The target is a DUF2786 domain-containing protein from Acetobacteraceae.

Target sequence: MRANDAAKLARVLALLGSDQDGERAAAALAAHRLMHRLGLTWDDVLMAKPEAEPARPVPPPPDLLGAVESRLRQAQRENEDLRRSIAQLRRRLEATIQRPPRRDEDD

Starting nanobody, numbered sequentially along the chain: EVQLVESGGGQVETGGSLRLSCQASGSTSSIILTAWFRQRPGKEREFVATILHDDDYTTYGSSVKGRFTISRDNAKSTVYLQMNSLKPEDTAVYYCYALTDDDRSWGQGTQVTVSS

In silico complex, binder last:
């Protein structure tokens, strides 16, 4: 369903909240006609069916794929560097724990 | 914002005909539908007819179907209600109504009286 058509349908359906029977009747008739034009049923709109969106991937252009691959490689290198930094910090922390702490004996 | 002005009301004998006009002004391109309602003495407003502006599709209340015709002249921003074979029970104040993208508007009403 196109966004413009959905907005128009929503505007019409909002009249179903009217206190006037006539406005609700007009809304129902307009919605019926709009659904007919769109080729939809109320089940299509209101019933949440588990629709598998068939993914027919159109492969991205080669330039776009290359850019994504380059970003992936960059992110992997940054991850590796961060892991190396974490290992280094752990080693420094472990060395600190191995030293007896110089405690606040005076005081 | 849309303003609506009705005209064409009056007194007519049973079996007669009358044509109401509703002229719209303002943001008329935003109108999704135009409708006629009526309020009979002692009753609430009731739906009479509607016309969709996208495709001029028309729909009528059961009590007027076959006797009343709604139509639209886009160049004049005017919607008409042709009322034929009028009956005393058609006596009412007839209101023009417009639903727009953002708002809804009512006209001031025009009196139709069908005498026996």
């Amino acid at each position: 369903m196109r966004a413009n058509d959905a907005a128009k349908l929503a505007r019409v359906l909002a009249l179903l909240g009217s206190d006037q029977d006539g406005e609700r009747a007009a809304a129902a008739l307009a919605a019926h006609r709009l659904m007919h034009r769109l080729g939809l049923t109320w089940d299509d709109v209101l019933m949440a069916k588990p629709e598998a969106e068939p993914a027919r991937p159109v492969p991205p252009p080669p330039d776009l794929l290359g850019a994504v691959e380059s970003r992936l490689r960059q992110a992997q290198r940054e991850n590796e560097d961060l892991r190396r930094s974490i290992a280094q910090l752990r080693r420094r922390l472990e060395a600190t724990i191995q030293r007896p702490p110089r405690r606040d004996e005076d005081d | 914002e849309v303003q609506l002005v009705e005209s064409g009301g009056g007194q007519v004998e049973t079996g007669g005909s009358l044509r109401l006009s509703c002229q719209a002004s303002g943001s008329t391109s935003s109108i999704i539908l135009t409708a006629w309602f009526r309020q009979r003495p002692g009753k609430e407003r009731e739906f009479v007819a509607t016309i969709l502006h996208d495709d001029d599709y028309t729909t009528y209340g059961s009590s007027v179907k076959g006797r009343f015709t709604i139509s639209r002249d886009n160049a004049k921003s005017t919607v008409y209600l042709q009322m034929n074979s009028l009956k005393p029970e058609d006596t009412a104040v007839y209101y023009c109504y417009a639903l727009t993208d953002d708002d809804r508007s009512w006209g001031q009403g025009t009196q139709v009286t069908v005498s026996s």

All structures and binding outcomes here come from computational prediction, not from measurement.

## Design 1: D55→R

The starting binder, our first baseline, cannot be placed reliably on the target, so D55 in CDR2 has no known partner. The D55→R variant is predicted to bind less tightly than the baseline. Its placement is also uncertain, leaving the effect of the charge reversal unexplained.

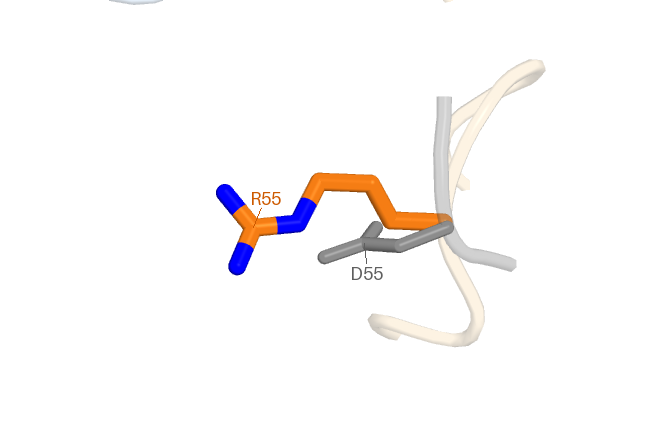
D55→R, with the old binder overlaid on the new pose and no target residue near enough to draw; close-ups show old side chains gray, new ones orange and target residues blue. Each close-up shows one of several predicted models, with close polar atoms joined by dashes; a bond that most other predictions lack is treated as absent in the text.

## Design 2: S29→D, L52→I, D54→Q, R104→E

These substitutions span all three CDRs, again at positions without known contacts. The variant's affinity is estimated to be lower than the baseline's. No reliable binding mode emerges to explain why, and the starting sequence stays.

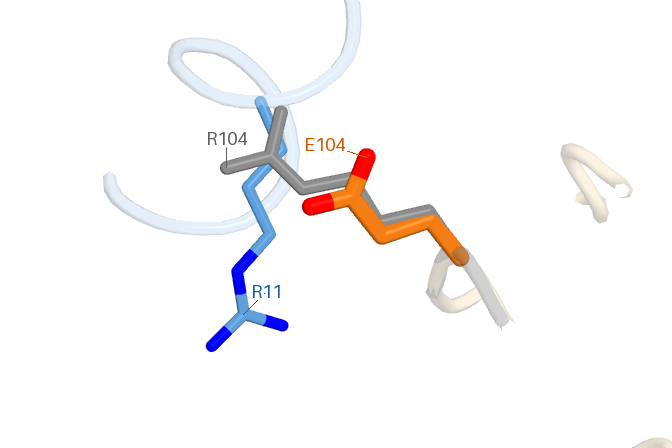
R104→E near target R11, with the old binder overlaid on the new pose.

## Design 3: L33→F

L33 in CDR1 has no established partner either. With L33→F, predicted affinity rises sharply. The binder now has a defined position, with F33 resting against the target's helical residues L15, A26 and A30. Alanines leave room on a helix surface, and the larger ring probably fills it as a hydrophobic anchor. This becomes the baseline.

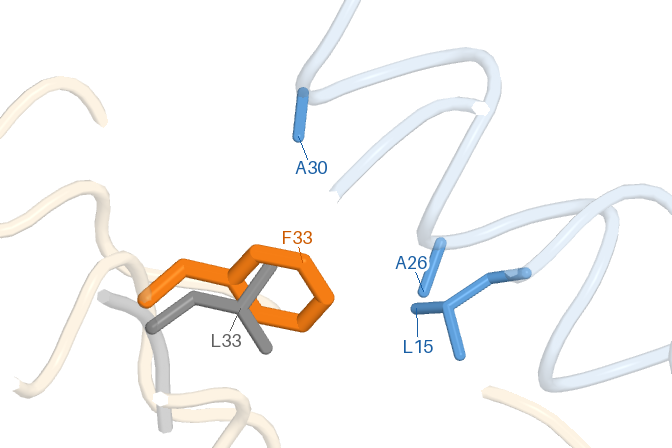
L33→F with target L15, A26 and A30.

## Design 4: T50→L, D54→E, Y57→P

In CDR2, T50 touches target A26, D54 forms salt bridges with target K8 and R37, and Y57 lies against target R33. The binder bearing T50→L, D54→E and Y57→P is predicted to engage the target more tightly than the baseline does.

L50 reaches both A26 and A30, while E54 and P57 keep their predecessors' partners. Binder F33 trades A26 for V12, and binder F47 loses target G22. Target R33 gains a backbone hydrogen bond with binder T58 but loses its salt bridge to binder D55. Better hydrophobic coverage may help, though no substitution is isolated. All three carry forward.

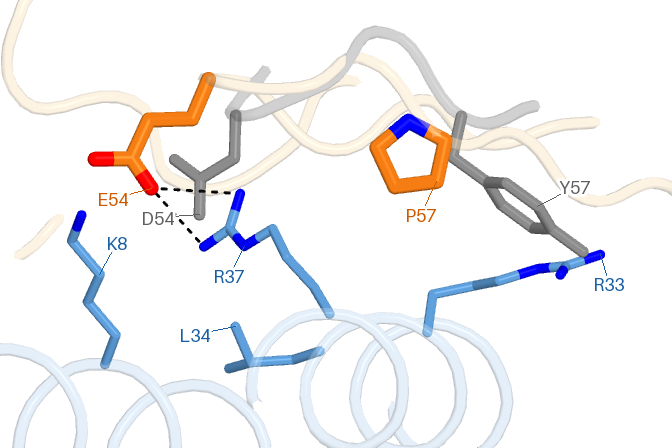
D54→E and Y57→P with target K8, R33, L34 and R37.

## Design 5: L50→F, P57→L, D101→N, R104→Y

L50 covers target A26 and A30, and P57 touches target R33. In CDR3, D101 has a backbone hydrogen bond with target R11, and R104 pairs with target E23. Carrying all four substitutions, the modelled complex appears far less stable than the baseline. It no longer has a dependable arrangement. Crowding at position 50 or removal of the charge at 104 could contribute, but the contacts cannot tell us.

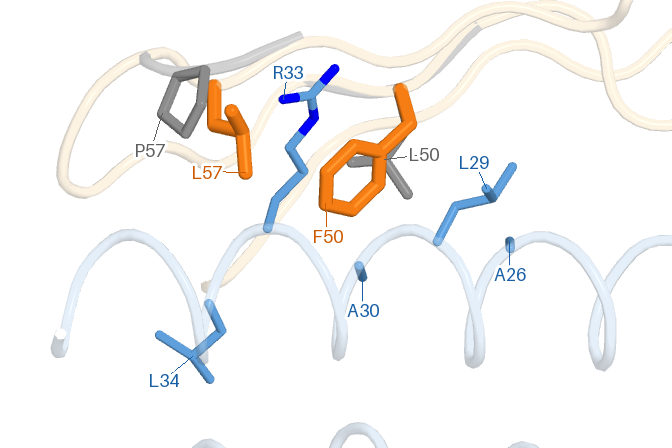
L50→F and P57→L overlaid on the earlier pose, with target A26, L29, A30, R33 and L34.

## Design 6: L50→I, E54→D, T59→L, D101→E

On the target, binder L50 meets A26 and A30, E54 pairs with K8 and R37, T59 touches L29, and D101 bonds to R11. Predicted affinity for this variant drops steeply.

I50 only grazes the alanines, whereas the other new residues keep their partners and D54 adds a backbone hydrogen bond with R37. Binder I32 loses K8, and T58 loses its bond to R33. Isoleucine branches closer to the backbone than leucine and may fit this surface poorly. The baseline stands.

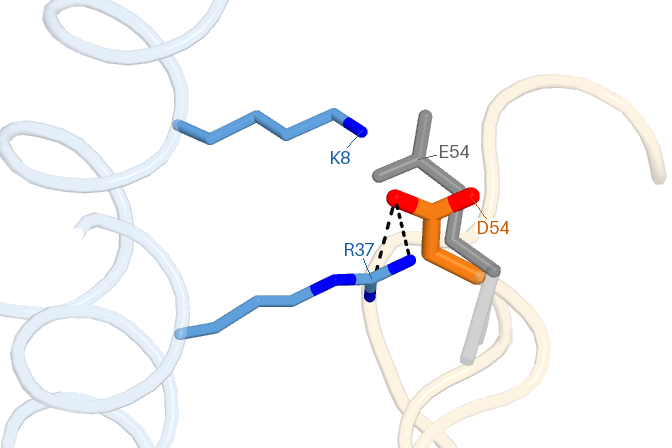
E54→D with target K8 and R37.

## Design 7: R104→K

R104 forms a salt bridge with target E23. The R104→K variant is predicted to bind about as tightly as the baseline. Lysine preserves the bridge, and binder E54 adds a backbone hydrogen bond with target R37. Either positive side chain seems adequate, and arginine stays.

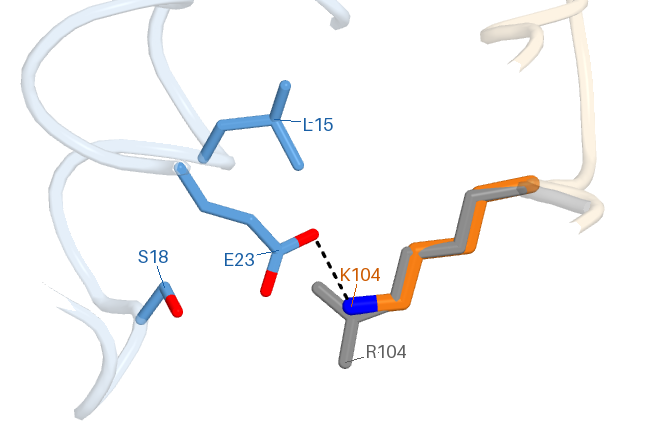
R104→K with target L15, S18 and E23.

## Design 8: T34→S, T58→P, D101→N, D102→Y

T34 has no persistent contact, T58 and D101 make backbone hydrogen bonds with target R33 and R11 respectively, and D102 brushes R11. The variant's affinity is estimated to be higher than the baseline's.

Neither S34 nor P58 holds a contact, while N101 and Y102 both make backbone hydrogen bonds with R11. Binder L50 extends to target L29, and binder D56 forms a salt bridge with R33. Binder T100 and D103 lose their bonds to R11, and W106 loses target E23. The gain may come from loops settling differently, with no single substitution identifiable as the cause. All four enter the baseline.

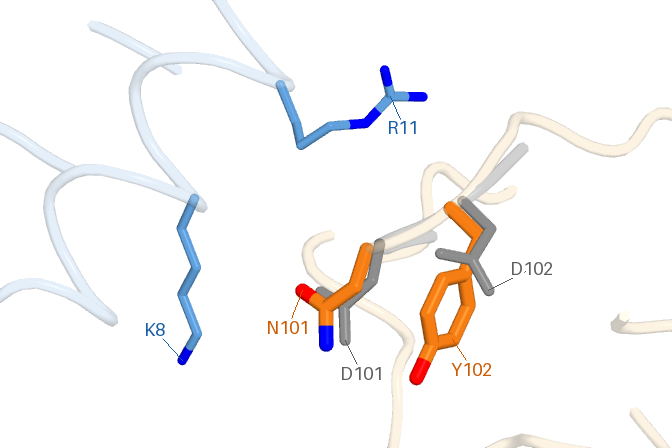
D101→N and D102→Y with target K8 and R11.

## Design 9: F33→W, Y102→A, D103→Y

F33 sits against target V12, L15 and A30. Y102 has its backbone bond with target R11, which D103 only skims. With these three substitutions, predicted affinity falls far below the baseline. W33 trades V12 for A26, while the R11 contacts at both CDR3 positions persist. Tryptophan may be too bulky for the anchor site, though it is not tested alone.

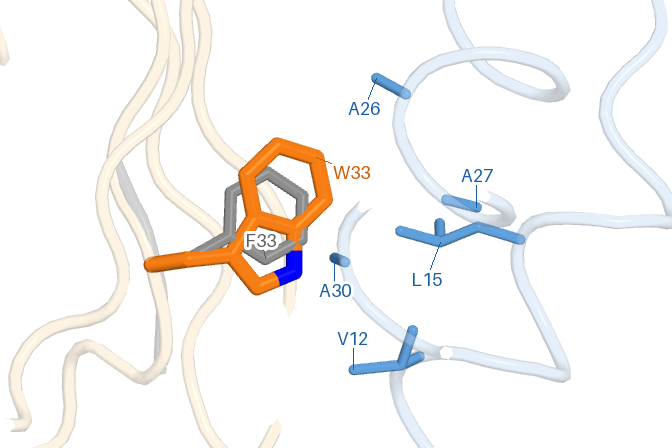
F33→W with target V12, L15, A26, A27 and A30, the old binder overlaid on the new pose.

## Design 10: Y102→M

Y102's link to target R11 is a backbone hydrogen bond. The binder bearing Y102→M is expected to engage the target about as tightly as the baseline does. M102 makes only glancing contact with R11, suggesting that the bond adds little. Tyrosine remains.

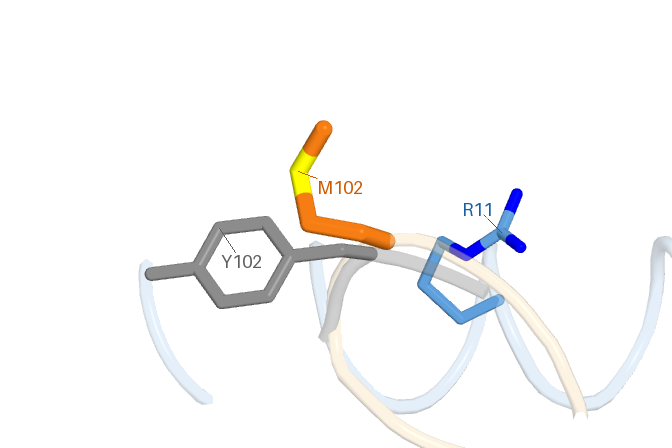
Y102→M with target R11.

## Design 11: L52→F, E54→D, D55→S

L52 lies against target R33 and L34, E54 pairs with target K8 and R37, and D55 brushes R37. Carrying these substitutions, the modelled complex appears less stable than the baseline.

F52 trades L34 for A30, D54 keeps both salt bridges, and S55 has no lasting contact. Binder T100 regains its bond to target R11, but L50 loses target L29 and D56 loses its bridge to R33. A shift of CDR2 may account for the decline, and the baseline is kept.

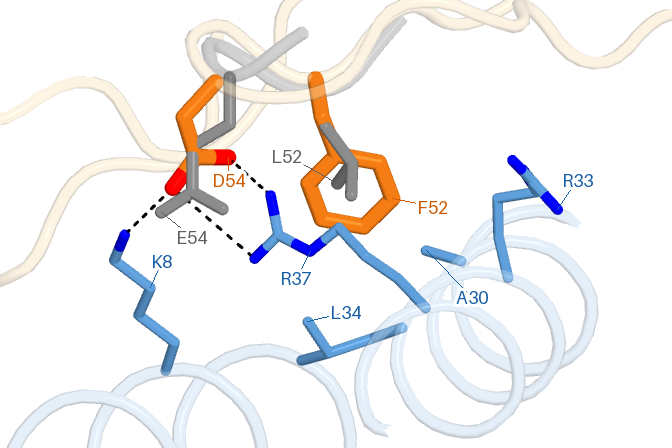
L52→F and E54→D with target K8, A30, R33, L34 and R37, the old binder overlaid on the new pose.

## Design 12: Y102→G

This substitution removes the side chain of Y102, the residue bonded to target R11. Predicted affinity stays about the same. Glycine still makes the backbone hydrogen bond, so the ring appears dispensable. The baseline is unchanged.

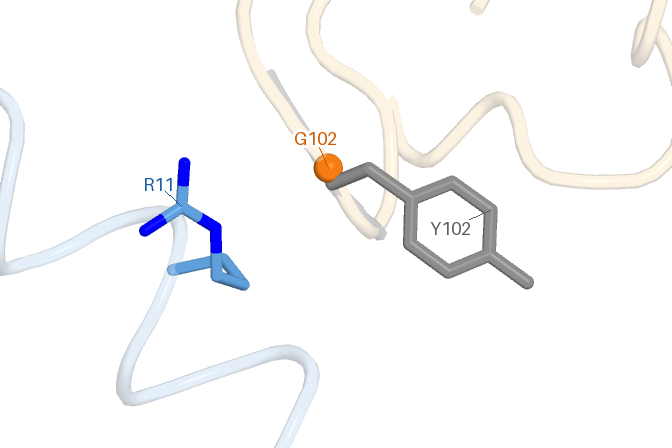
Y102→G with target R11.

## Design 13: D55→E, L99→S, T100→I

L99 in CDR3 nestles against target R11, V12 and L15, while D55 and T100 lightly touch target R37 and R11 respectively. The variant is predicted to bind much less tightly than the baseline. It cannot be positioned reliably. Replacing a well-packed leucine with small, polar serine is a plausible cause, although the other substitutions may contribute.

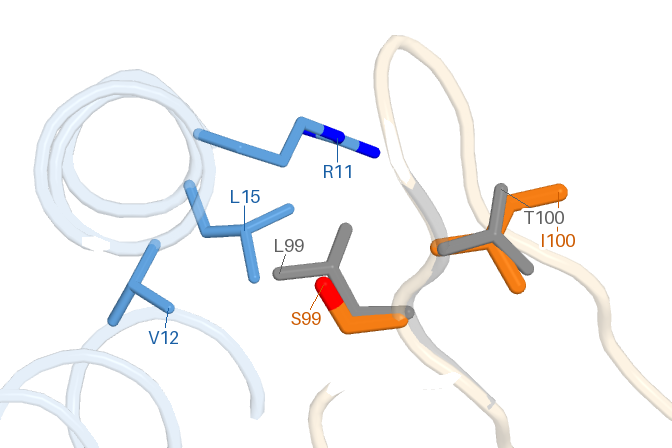
L99→S and T100→I with target R11, V12 and L15.

## Design 14: Y102→H

Here histidine replaces Y102, the backbone-bonded partner of target R11. The variant's affinity is estimated to be close to the baseline's. The bond survives, again suggesting that side-chain identity matters little here. Tyrosine is retained.

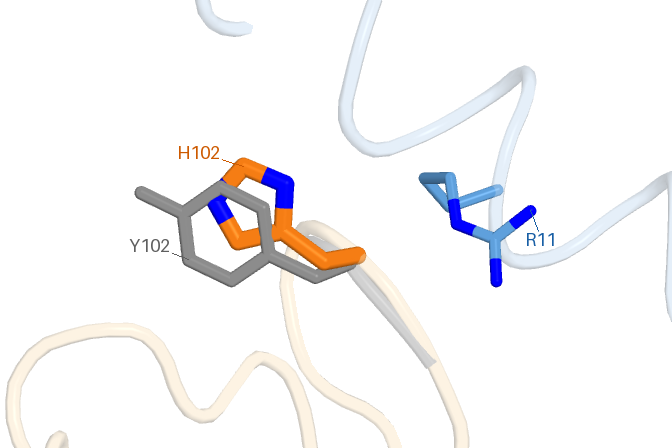
Y102→H with target R11.

## Design 15: S29→D, L50→T, H53→S, L99→F

S29 and H53 have no stable contacts. L50 covers target A26, L29 and A30, and L99 meets target R11, V12 and L15. With these four substitutions, predicted affinity falls sharply.

D29 and S53 remain unengaged, F99 keeps leucine's partners, and T50 merely grazes L29. Binder F33 shifts from V12 to A26, binder L52 gains A30, and binder D56 switches its salt bridge from R33 to R37. Lost hydrophobic coverage at position 50 is a likely contributor, and the baseline holds.

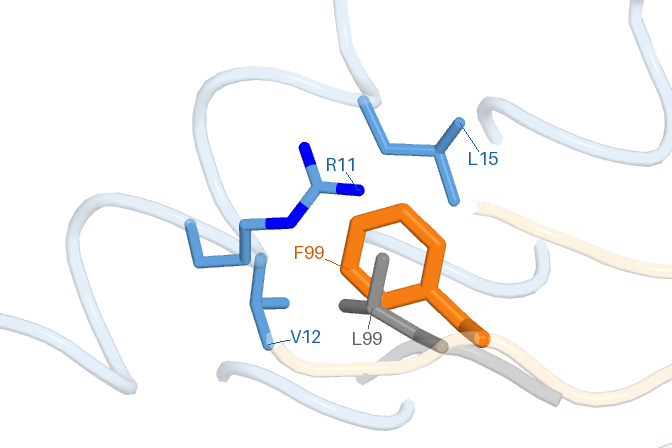
L99→F with target R11, V12 and L15.

## Design 16: Y102→I

Y102, with its backbone bond to target R11, becomes isoleucine. The binder bearing Y102→I is predicted to engage the target about as tightly as the baseline does. Contact with R11 becomes marginal at no evident cost, as with methionine, and the baseline stays.

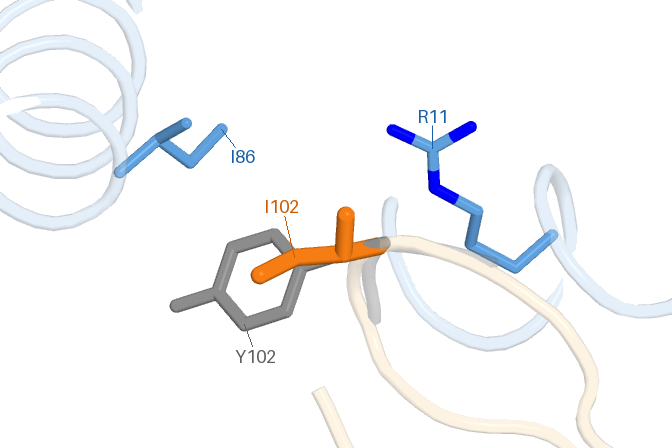
Y102→I with target R11 and I86, the old binder overlaid on the new pose.

## What this target wants

Design 8 is the best overall, with a confidently modelled interface and predicted binding far stronger than at the start. It carries L33→F, T34→S, T50→L, D54→E, Y57→P, T58→P, D101→N and D102→Y.

Final sequence: EVQLVESGGGQVETGGSLRLSCQASGSTSSIIFSAWFRQRPGKEREFVALILHEDDPPTYGSSVKGRFTISRDNAKSTVYLQMNSLKPEDTAVYYCYALTNYDRSWGQGTQVTVSS

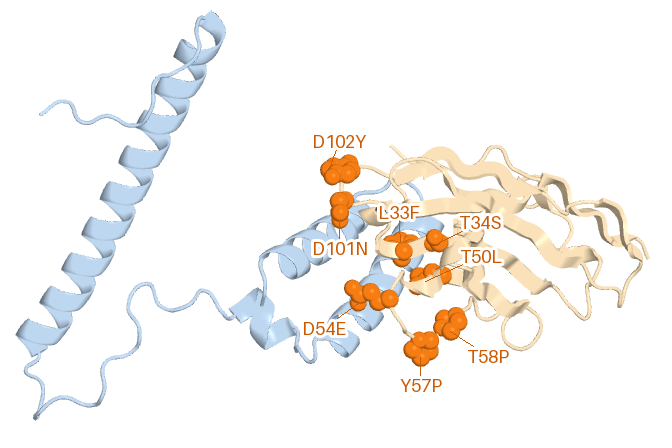
The final complex, with the target pale blue, the binder pale orange and side chains that differ from the start as orange spheres.

The predictions favor hydrophobic side chains of the right size against the target's helices. Binder F33, the only substitution shown to help alone, covers V12, L15 and A30. Binder L50 covers A26, L29 and A30, L99 meets R11, V12 and L15, and L52 meets R33 and L34. The binder's framework residues F37 and F47 extend this surface around target G22 and A26.

Around that core, the models favor complementary charges: acidic binder E54 for target K8 and R37, acidic D56 for target R33, and arginine or lysine at 104 for target E23, which also hydrogen-bonds to binder Y97. Binder position 102 tolerates varied side chains. Binder E44 sits near the like-charged target D21, a possible repulsion that remains untested.

The predictions argue against tryptophan at binder position 33, isoleucine, threonine or phenylalanine at 50, phenylalanine at 52, and serine or phenylalanine at 99. These warnings are tentative, because each comes from designs with several substitutions.